Interface mutations in a minibinder against the ATP synthase delta subunit

The target was the delta subunit of the mitochondrial ATP synthase F(1) complex from Dictyostelium discoideum. Its site consisted mainly of β-strands and adjoining loops, which a 63-residue minibinder faced with its first and third helices.

Target sequence: SDLLTFSLLSPHQTIYKDKKAQLVTLPGAKGIFGVAKNHVPRIAELKPGVIQINHENGDLEKFFISGGFAFVNPDASCYINTIEAVPIDQLDAEEVKNGLARYTQLYNDAQEENAKAVALIGLETYQQMAFACGVSA

Starting binder sequence: SEEGEQIALRFLKHLLIIIAAENGEEVDVENMTLEETVEKAKEYPLEPSQKKAIDDAVKIANQ

Structure prediction before any mutation:
Amino acid sequence: SDLLTFSLLSPHQTIYKDKKAQLVTLPGAKGIFGVAKNHVPRIAELKPGVIQINHENGDLEKFFISGGFAFVNPDASCYINTIEAVPIDQLDAEEVKNGLARYTQLYNDAQEENAKAVALIGLETYQQMAFACGVSA
Amino acid sequence: SEEGEQIALRFLKHLLIIIAAENGEEVDVENMTLEETVEKAKEYPLEPSQKKAIDDAVKIANQ
Repeated sequence: SDLLTFSLLSPHQTIYKDKKAQLVTLPGAKGIFGVAKNHVPRIAELKPGVIQINHENGDLEKFFISGGFAFVNPDASCYINTIEAVPIDQLDAEEVKNGLARYTQLYNDAQEENAKAVALIGLETYQQMAFACGVSA
Repeated sequence: SEEGEQIALRFLKHLLIIIAAENGEEVDVENMTLEETVEKAKEYPLEPSQKKAIDDAVKIANQ
């Protein structure tokens, strides 16, 4: 087959399992990169950003993710583990603004180093989510 | 590999923070090893996707 087999997981669900796709474009920590059937084997850390899937039937689908990792196997399979994954068209600008405000407050109120670090993770994620859904969400 | 292990460790620490928070707990992950992080995460009731994520992370740590 000329198709990549990929799986996309979040902590709450397997979004896709062994699904065929023409291409999956990932927000790598070292830059955006695409994975197709003949991609070399690779382990990649993912930063907050957008995953783009060119499905087998040609449909284009986008998810915002808050980070994760991917590994590309020699057998044309790709496993993508995310921390959070939300379809871009399901991002709610008001919910994103509320989350940003909440994590800003948690970050500002945190008194212990660990609590502040945890709050910062949420804050950075919502900042990138806001960029992803911008004024055009 | 060393790179794979570091990627796995950062991912698992982030996942553990989320799992713990969902169970009403805070966890200090700063100095945890990969093995300690995995064992701590398994103390919580894990969904199948979380179990798979942990297994995948361990796999890349060992590559």

All structures were predicted by computation, and all outcomes were judged from the modelled interfaces rather than measured. Each mutant was made from, and compared with, the best design up to that point, here called the reference.

(1) The binder was given isoleucine in place of Phe11 and arginine in place of Glu30, and predicted binding was severely impaired. Phe11 had rested against target Gly68, Phe69, Asn81 and Ile83, while Glu30, in a loop, lay near the like-charged target Glu113. The mutant could not be placed reliably on the target, and the two effects could not be separated.

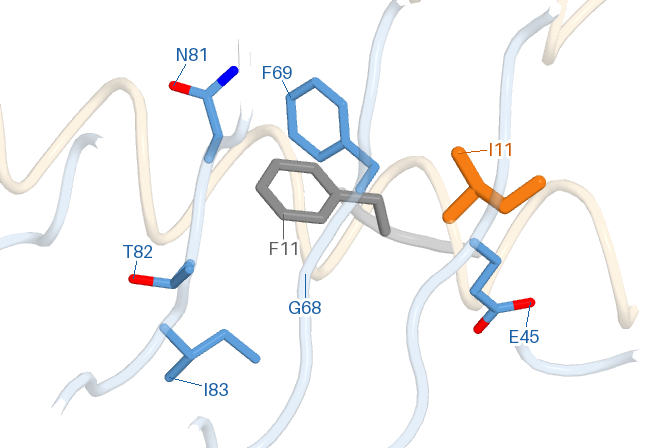
Isoleucine (orange) in place of binder Phe11 (gray), with target residues including Gly68, Phe69 and Ile83 in blue. Dashes in these pictures mark polar contacts in a single prediction; the text counts only contacts that most of the models share.

(2) With glutamate in place of Phe11, predicted affinity fell sharply. No dependable complex emerged, probably because this first-helix position faced a largely nonpolar patch, where a carboxylate would shed water with little compensation.

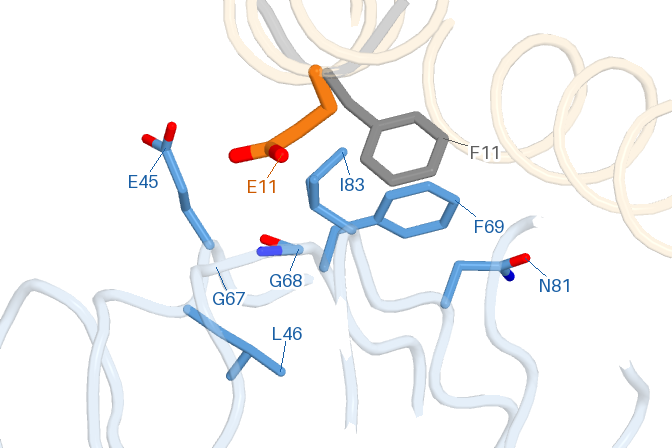
Glutamate in place of Phe11, overlaid on the reference pose near target Gly68, Phe69 and Ile83.

(3) The binder carrying glutamate in place of Ile7 was predicted to perform far below the reference. Ile7, on the first helix, had touched target Glu45 and Phe69. The mutant's position was uncertain, but an acid here would plausibly repel Glu45 and cover the aromatic ring poorly.

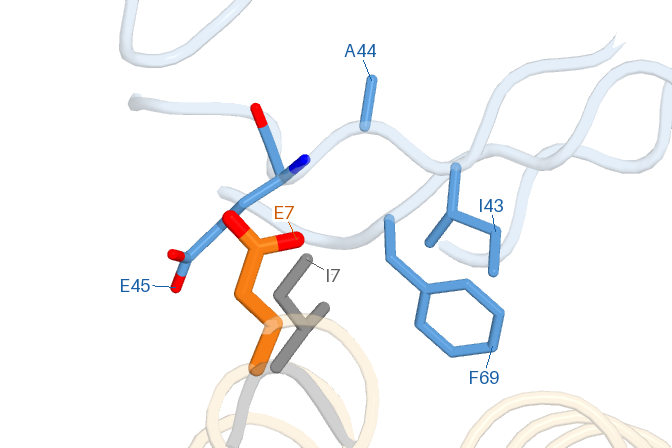
Glutamate in place of Ile7, overlaid on the reference pose near target Glu45 and Phe69.

(4) The complex bearing aspartate in place of Ser49 was predicted to be much looser. Ser49, on the third helix, had hydrogen-bonded to the backbone of target Ser10, Pro11 and Gln13. Aspartate is larger, charged and lacks the hydroxyl donor, which may explain why no convincing binding mode was found.

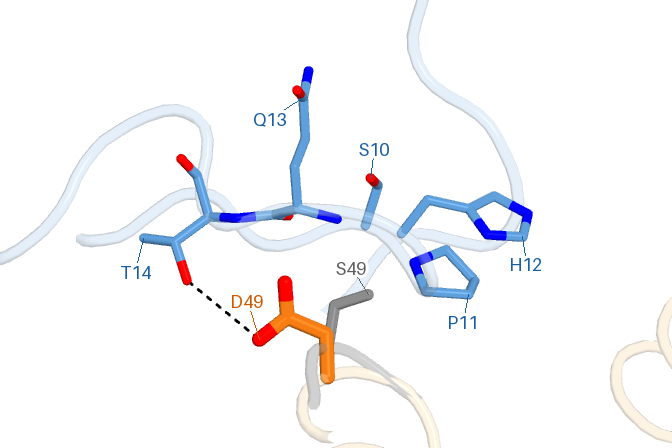
Aspartate in place of Ser49, beside target Ser10, Pro11 and Gln13.

(5) Asparagine was introduced in place of Ile7, and a large loss of predicted binding followed. The complex was again poorly defined. Since a neutral amide fared badly too, the contact with target Glu45 and Phe69 appeared to need a hydrophobic side chain.

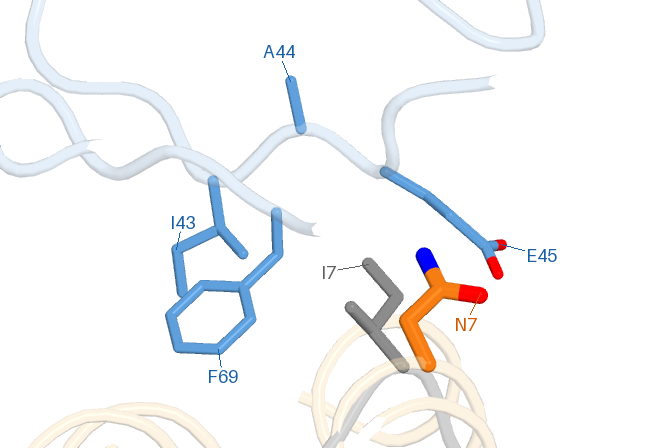
Asparagine in place of Ile7, overlaid on the reference pose near target Ile43, Glu45 and Phe69.

(6) With threonine in place of Phe11, computed affinity dropped steeply. The binder found no well-defined position, presumably because a short, partly polar side chain could not span the surface from target Phe69 to Ile83 as the ring had.

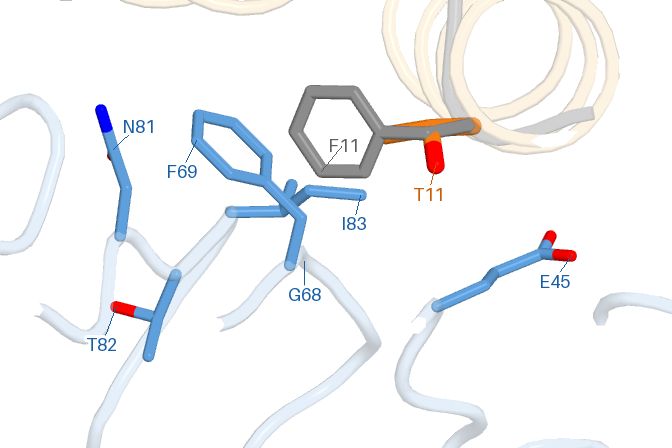
Threonine in place of Phe11, facing target Phe69, Asn81 and Ile83.

(7) The mutant with lysine in place of Glu30 and methionine in place of Ile60 roughly matched the reference in predicted binding. Lys30 turned a like-charge pairing with target Glu113 into a salt bridge, and Met60 kept the contacts with target Ile43, Phe69 and Phe71, although binder Ile7 lost touch with Phe69. Neither mutation was retained.

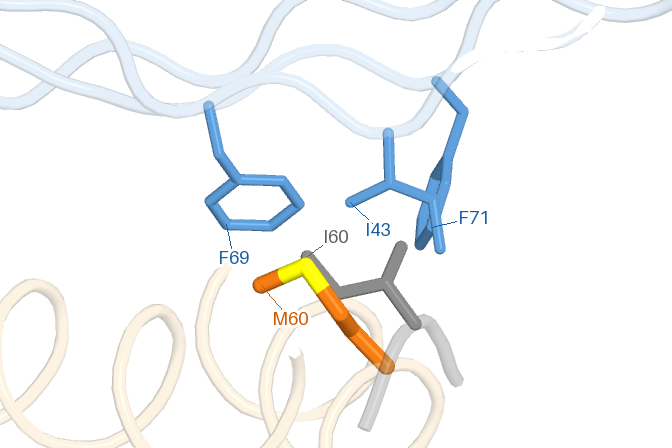
Methionine in place of Ile60, beside target Ile43, Phe69 and Phe71.

(8) The complex bearing lysine in place of Glu3 and alanine in place of Gln50 was predicted to be much tighter, and this mutant became the reference. Ala50 preserved the contact with target Pro11, and binder Ala53 now reached target Asn81. Yet Lys3 exchanged a salt bridge with target Lys30 for a like-charge pairing, and binder Val27 lost a backbone hydrogen bond to target Asn114. A small, helix-favoring alanine may have allowed a closer fit, but the contacts did not clearly explain the gain, and neither mutation was tested alone.

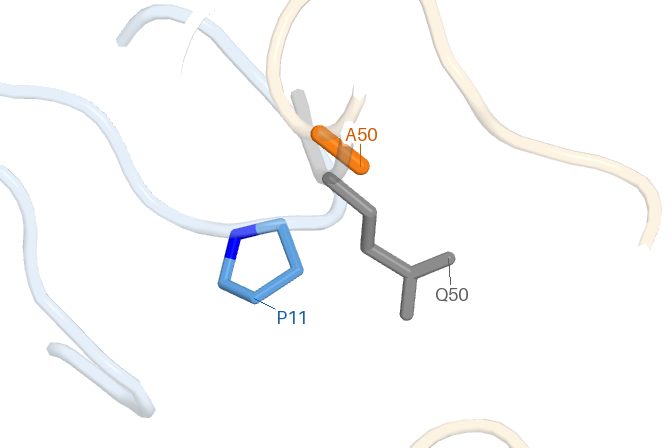
Alanine in place of Gln50, next to target Pro11.

(9) The binder received tryptophan in place of Ala50, and predicted binding suffered greatly. Alanine had sat against target Pro11, where there was probably no room for an indole ring, and no trustworthy arrangement was obtained.

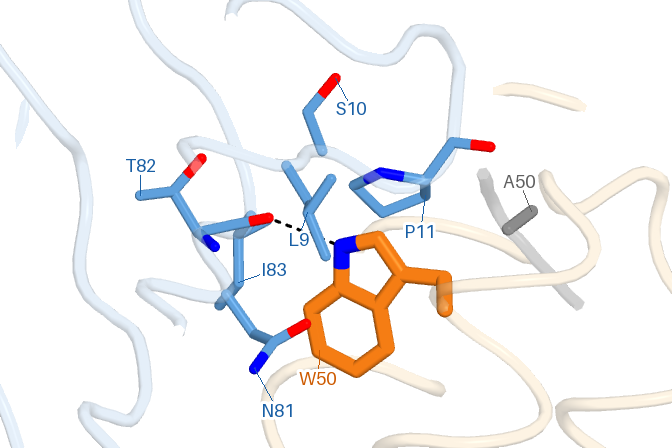
Tryptophan in place of Ala50, near target Pro11, Asn81 and Ile83.

(10) With arginine in place of His14, predicted affinity rose. Histidine, on the first helix, had contacted target Ile83 and Ile121. Arginine kept Ile83, gave up Ile121 and hydrogen-bonded to the backbone of target Ser66, suggesting that a long donor suited this position. Binder Ser49 and Lys59 also gained contacts with target Leu9 and Phe71, respectively. Arg14 was carried forward.

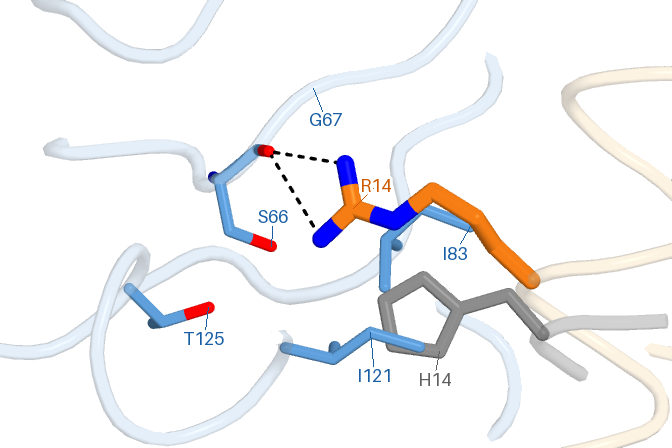
Arginine in place of His14, among target Ser66, Ile83 and Ile121.

(11) The binder carrying glutamine in place of Lys52 outperformed the reference in predicted binding and replaced it. Both side chains lay against target Leu9, while binder Ile17 lost its contact with target Val118. The contacts offered no clear explanation, although a neutral residue may be easier to accommodate beside leucine.

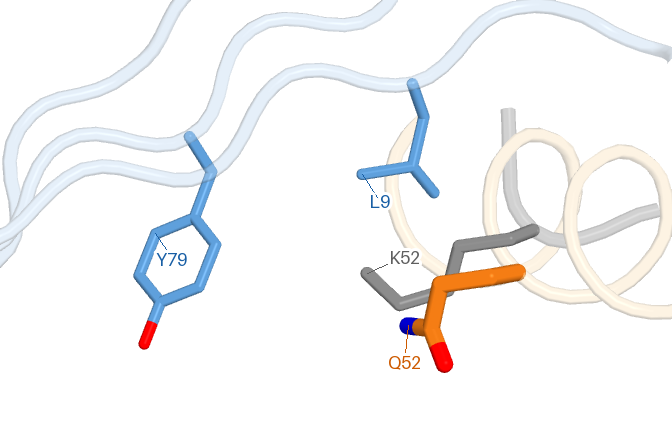
Glutamine in place of Lys52, near target Leu9 and Tyr79.

(12) The complex bearing serine in place of Asp56 was modelled as far looser. Serine, on the third helix, still touched target Phe69 and Phe71 but lost aspartate's packing and hydrogen bond with target Asn81, probably for lack of reach. Binder Phe11 and Lys59 also parted from target Thr82 and Phe71, respectively.

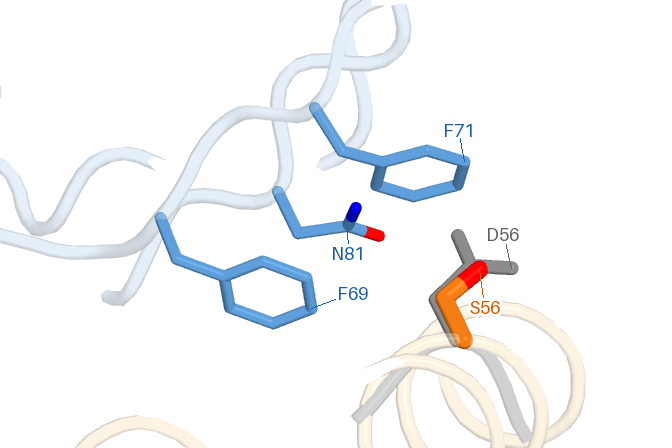
Serine in place of Asp56, facing target Phe69, Phe71 and Asn81.

(13) Phenylalanine in place of Arg14 was combined with aspartate in place of Glu22, and the predicted result was a major impairment of binding. Phe14 contacted target Ile83 and Ile121 but could not bond to the Ser66 backbone, whereas Asp22 kept the hydrogen bond to target His12. The missing backbone bond was a plausible cause, though neither mutation was isolated.

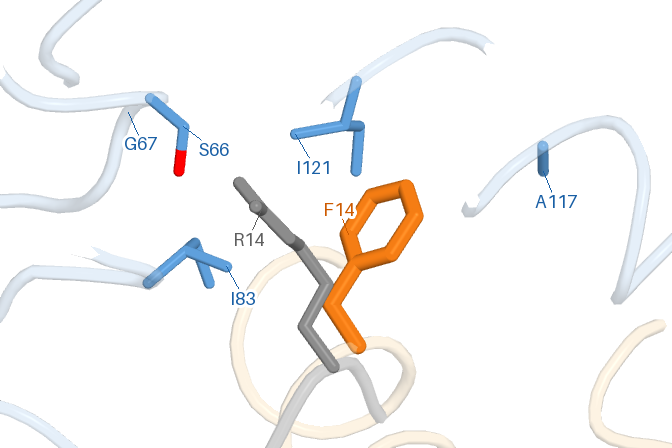
Phenylalanine in place of Arg14, among target Ser66, Ile83 and Ile121.

(14) With lysine in place of Arg10 and valine in place of Phe11, expected affinity fell greatly. Arg10 had formed a salt bridge with target Glu45, and the mutant could not be positioned with confidence. Loss of the Phe11 ring may have sufficed, given the earlier mutants, but lysine's contribution remained unknown.

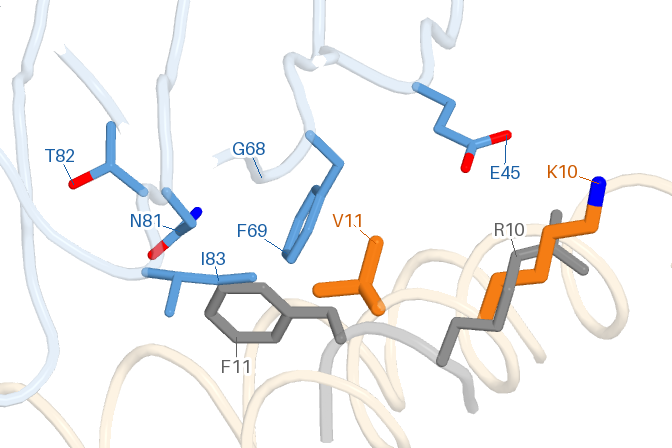
Valine in place of Phe11 and lysine in place of Arg10, near target Glu45, Phe69 and Ile83.

(15) The mutant with isoleucine in place of Ser49 fell far short of the reference in predicted binding. No reliable complex was found. Isoleucine, like aspartate, adds bulk and removes the hydroxyl, so it probably could not reproduce the bonds to the backbone of target Ser10, Pro11 and Gln13.

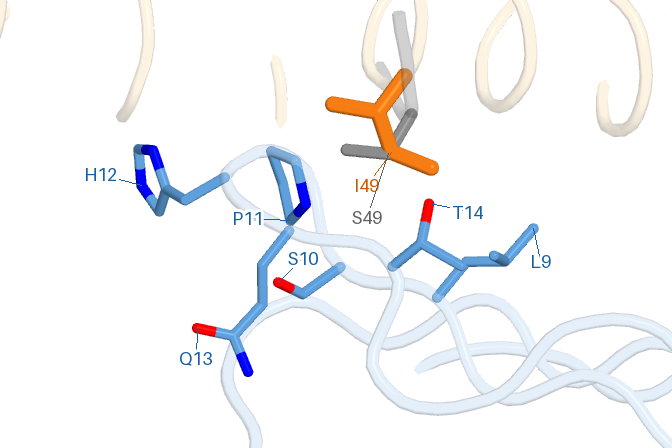
Isoleucine in place of Ser49, beside target Leu9 through Thr14.

(16) The complex bearing phenylalanine in place of Arg10 and lysine in place of Gln63 was predicted to be much weaker. Phenylalanine could not preserve the salt bridge to target Glu45, and the terminal Gln63 had touched target Ile43. With the new geometry uncertain, the loss could not be assigned to either mutation.

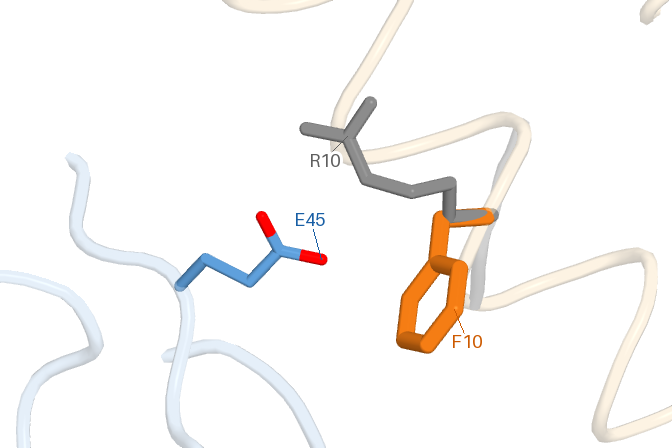
Phenylalanine in place of Arg10, overlaid on the reference pose near target Glu45.

(17) Histidine was restored in place of Arg14, and predicted binding declined. The contact with target Ile121 returned, but the bond to the Ser66 backbone disappeared, as did the contact between binder Phe11 and target Thr82. This supported the inference that arginine's reach to the backbone was worth more than touching Ile121.

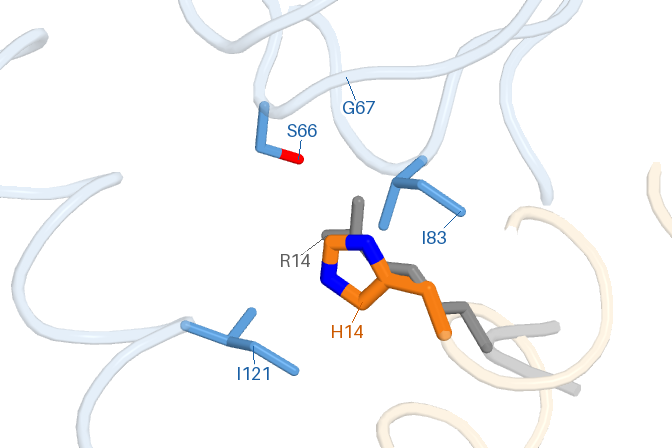
Histidine in place of Arg14, among target Ser66, Ile83 and Ile121.

(18) With glutamate in place of Asp56, computed affinity fell steeply. Glutamate kept the hydrogen bond to target Asn81 and the contact with Phe69, but leaned on target Tyr79 instead of Phe71 and Asn81. Binder Gln63 gained target Phe71, while Phe11 lost target Thr82. Since both charge and hydrogen bond survived, side-chain length appeared to matter, as it had with serine.

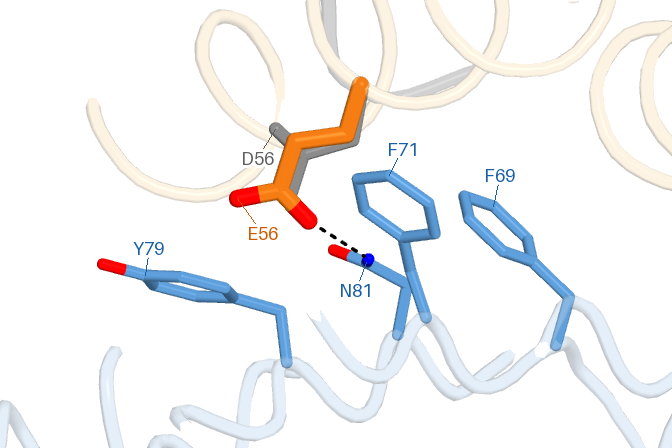
Glutamate in place of Asp56, near target Phe69, Phe71, Tyr79 and Asn81.

The best design overall was mutant 11, which differed from the start by Lys3, Arg14, Ala50 and Gln52. Its interface was modelled with confidence, and it was predicted to bind far better than the starting design.

Final binder sequence: SEKGEQIALRFLKRLLIIIAAENGEEVDVENMTLEETVEKAKEYPLEPSAKQAIDDAVKIANQ

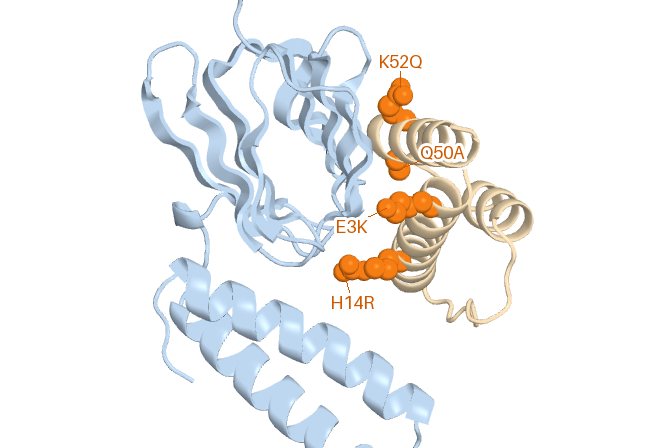
The final complex, with the target in pale blue, the binder in pale orange and side chains differing from the start as orange spheres.

The predictions favored a binder that covered the nonpolar strand surface around target Phe69 and Ile83, using a hydrophobic residue at position 7 and phenylalanine at 11. Isoleucine at 60 extended this cover to target Ile43 and Phe71, and methionine seemed tolerated there in a double mutant. Around this core, the preferred polar residues were serine at 49 for the target backbone near Pro11, aspartate at 56 for target Asn81, and arginine at 14 for the backbone of target Ser66. Glutamine was preferred to lysine at 52, while Lys3 and Ala50 were supported only as a pair. Arg10 seemed worth keeping opposite target Glu45, although it was never changed alone. The predictions disfavored polar residues at 7, smaller or charged residues at 11, added bulk at 49, tryptophan at 50, and a shorter or longer side chain at 56.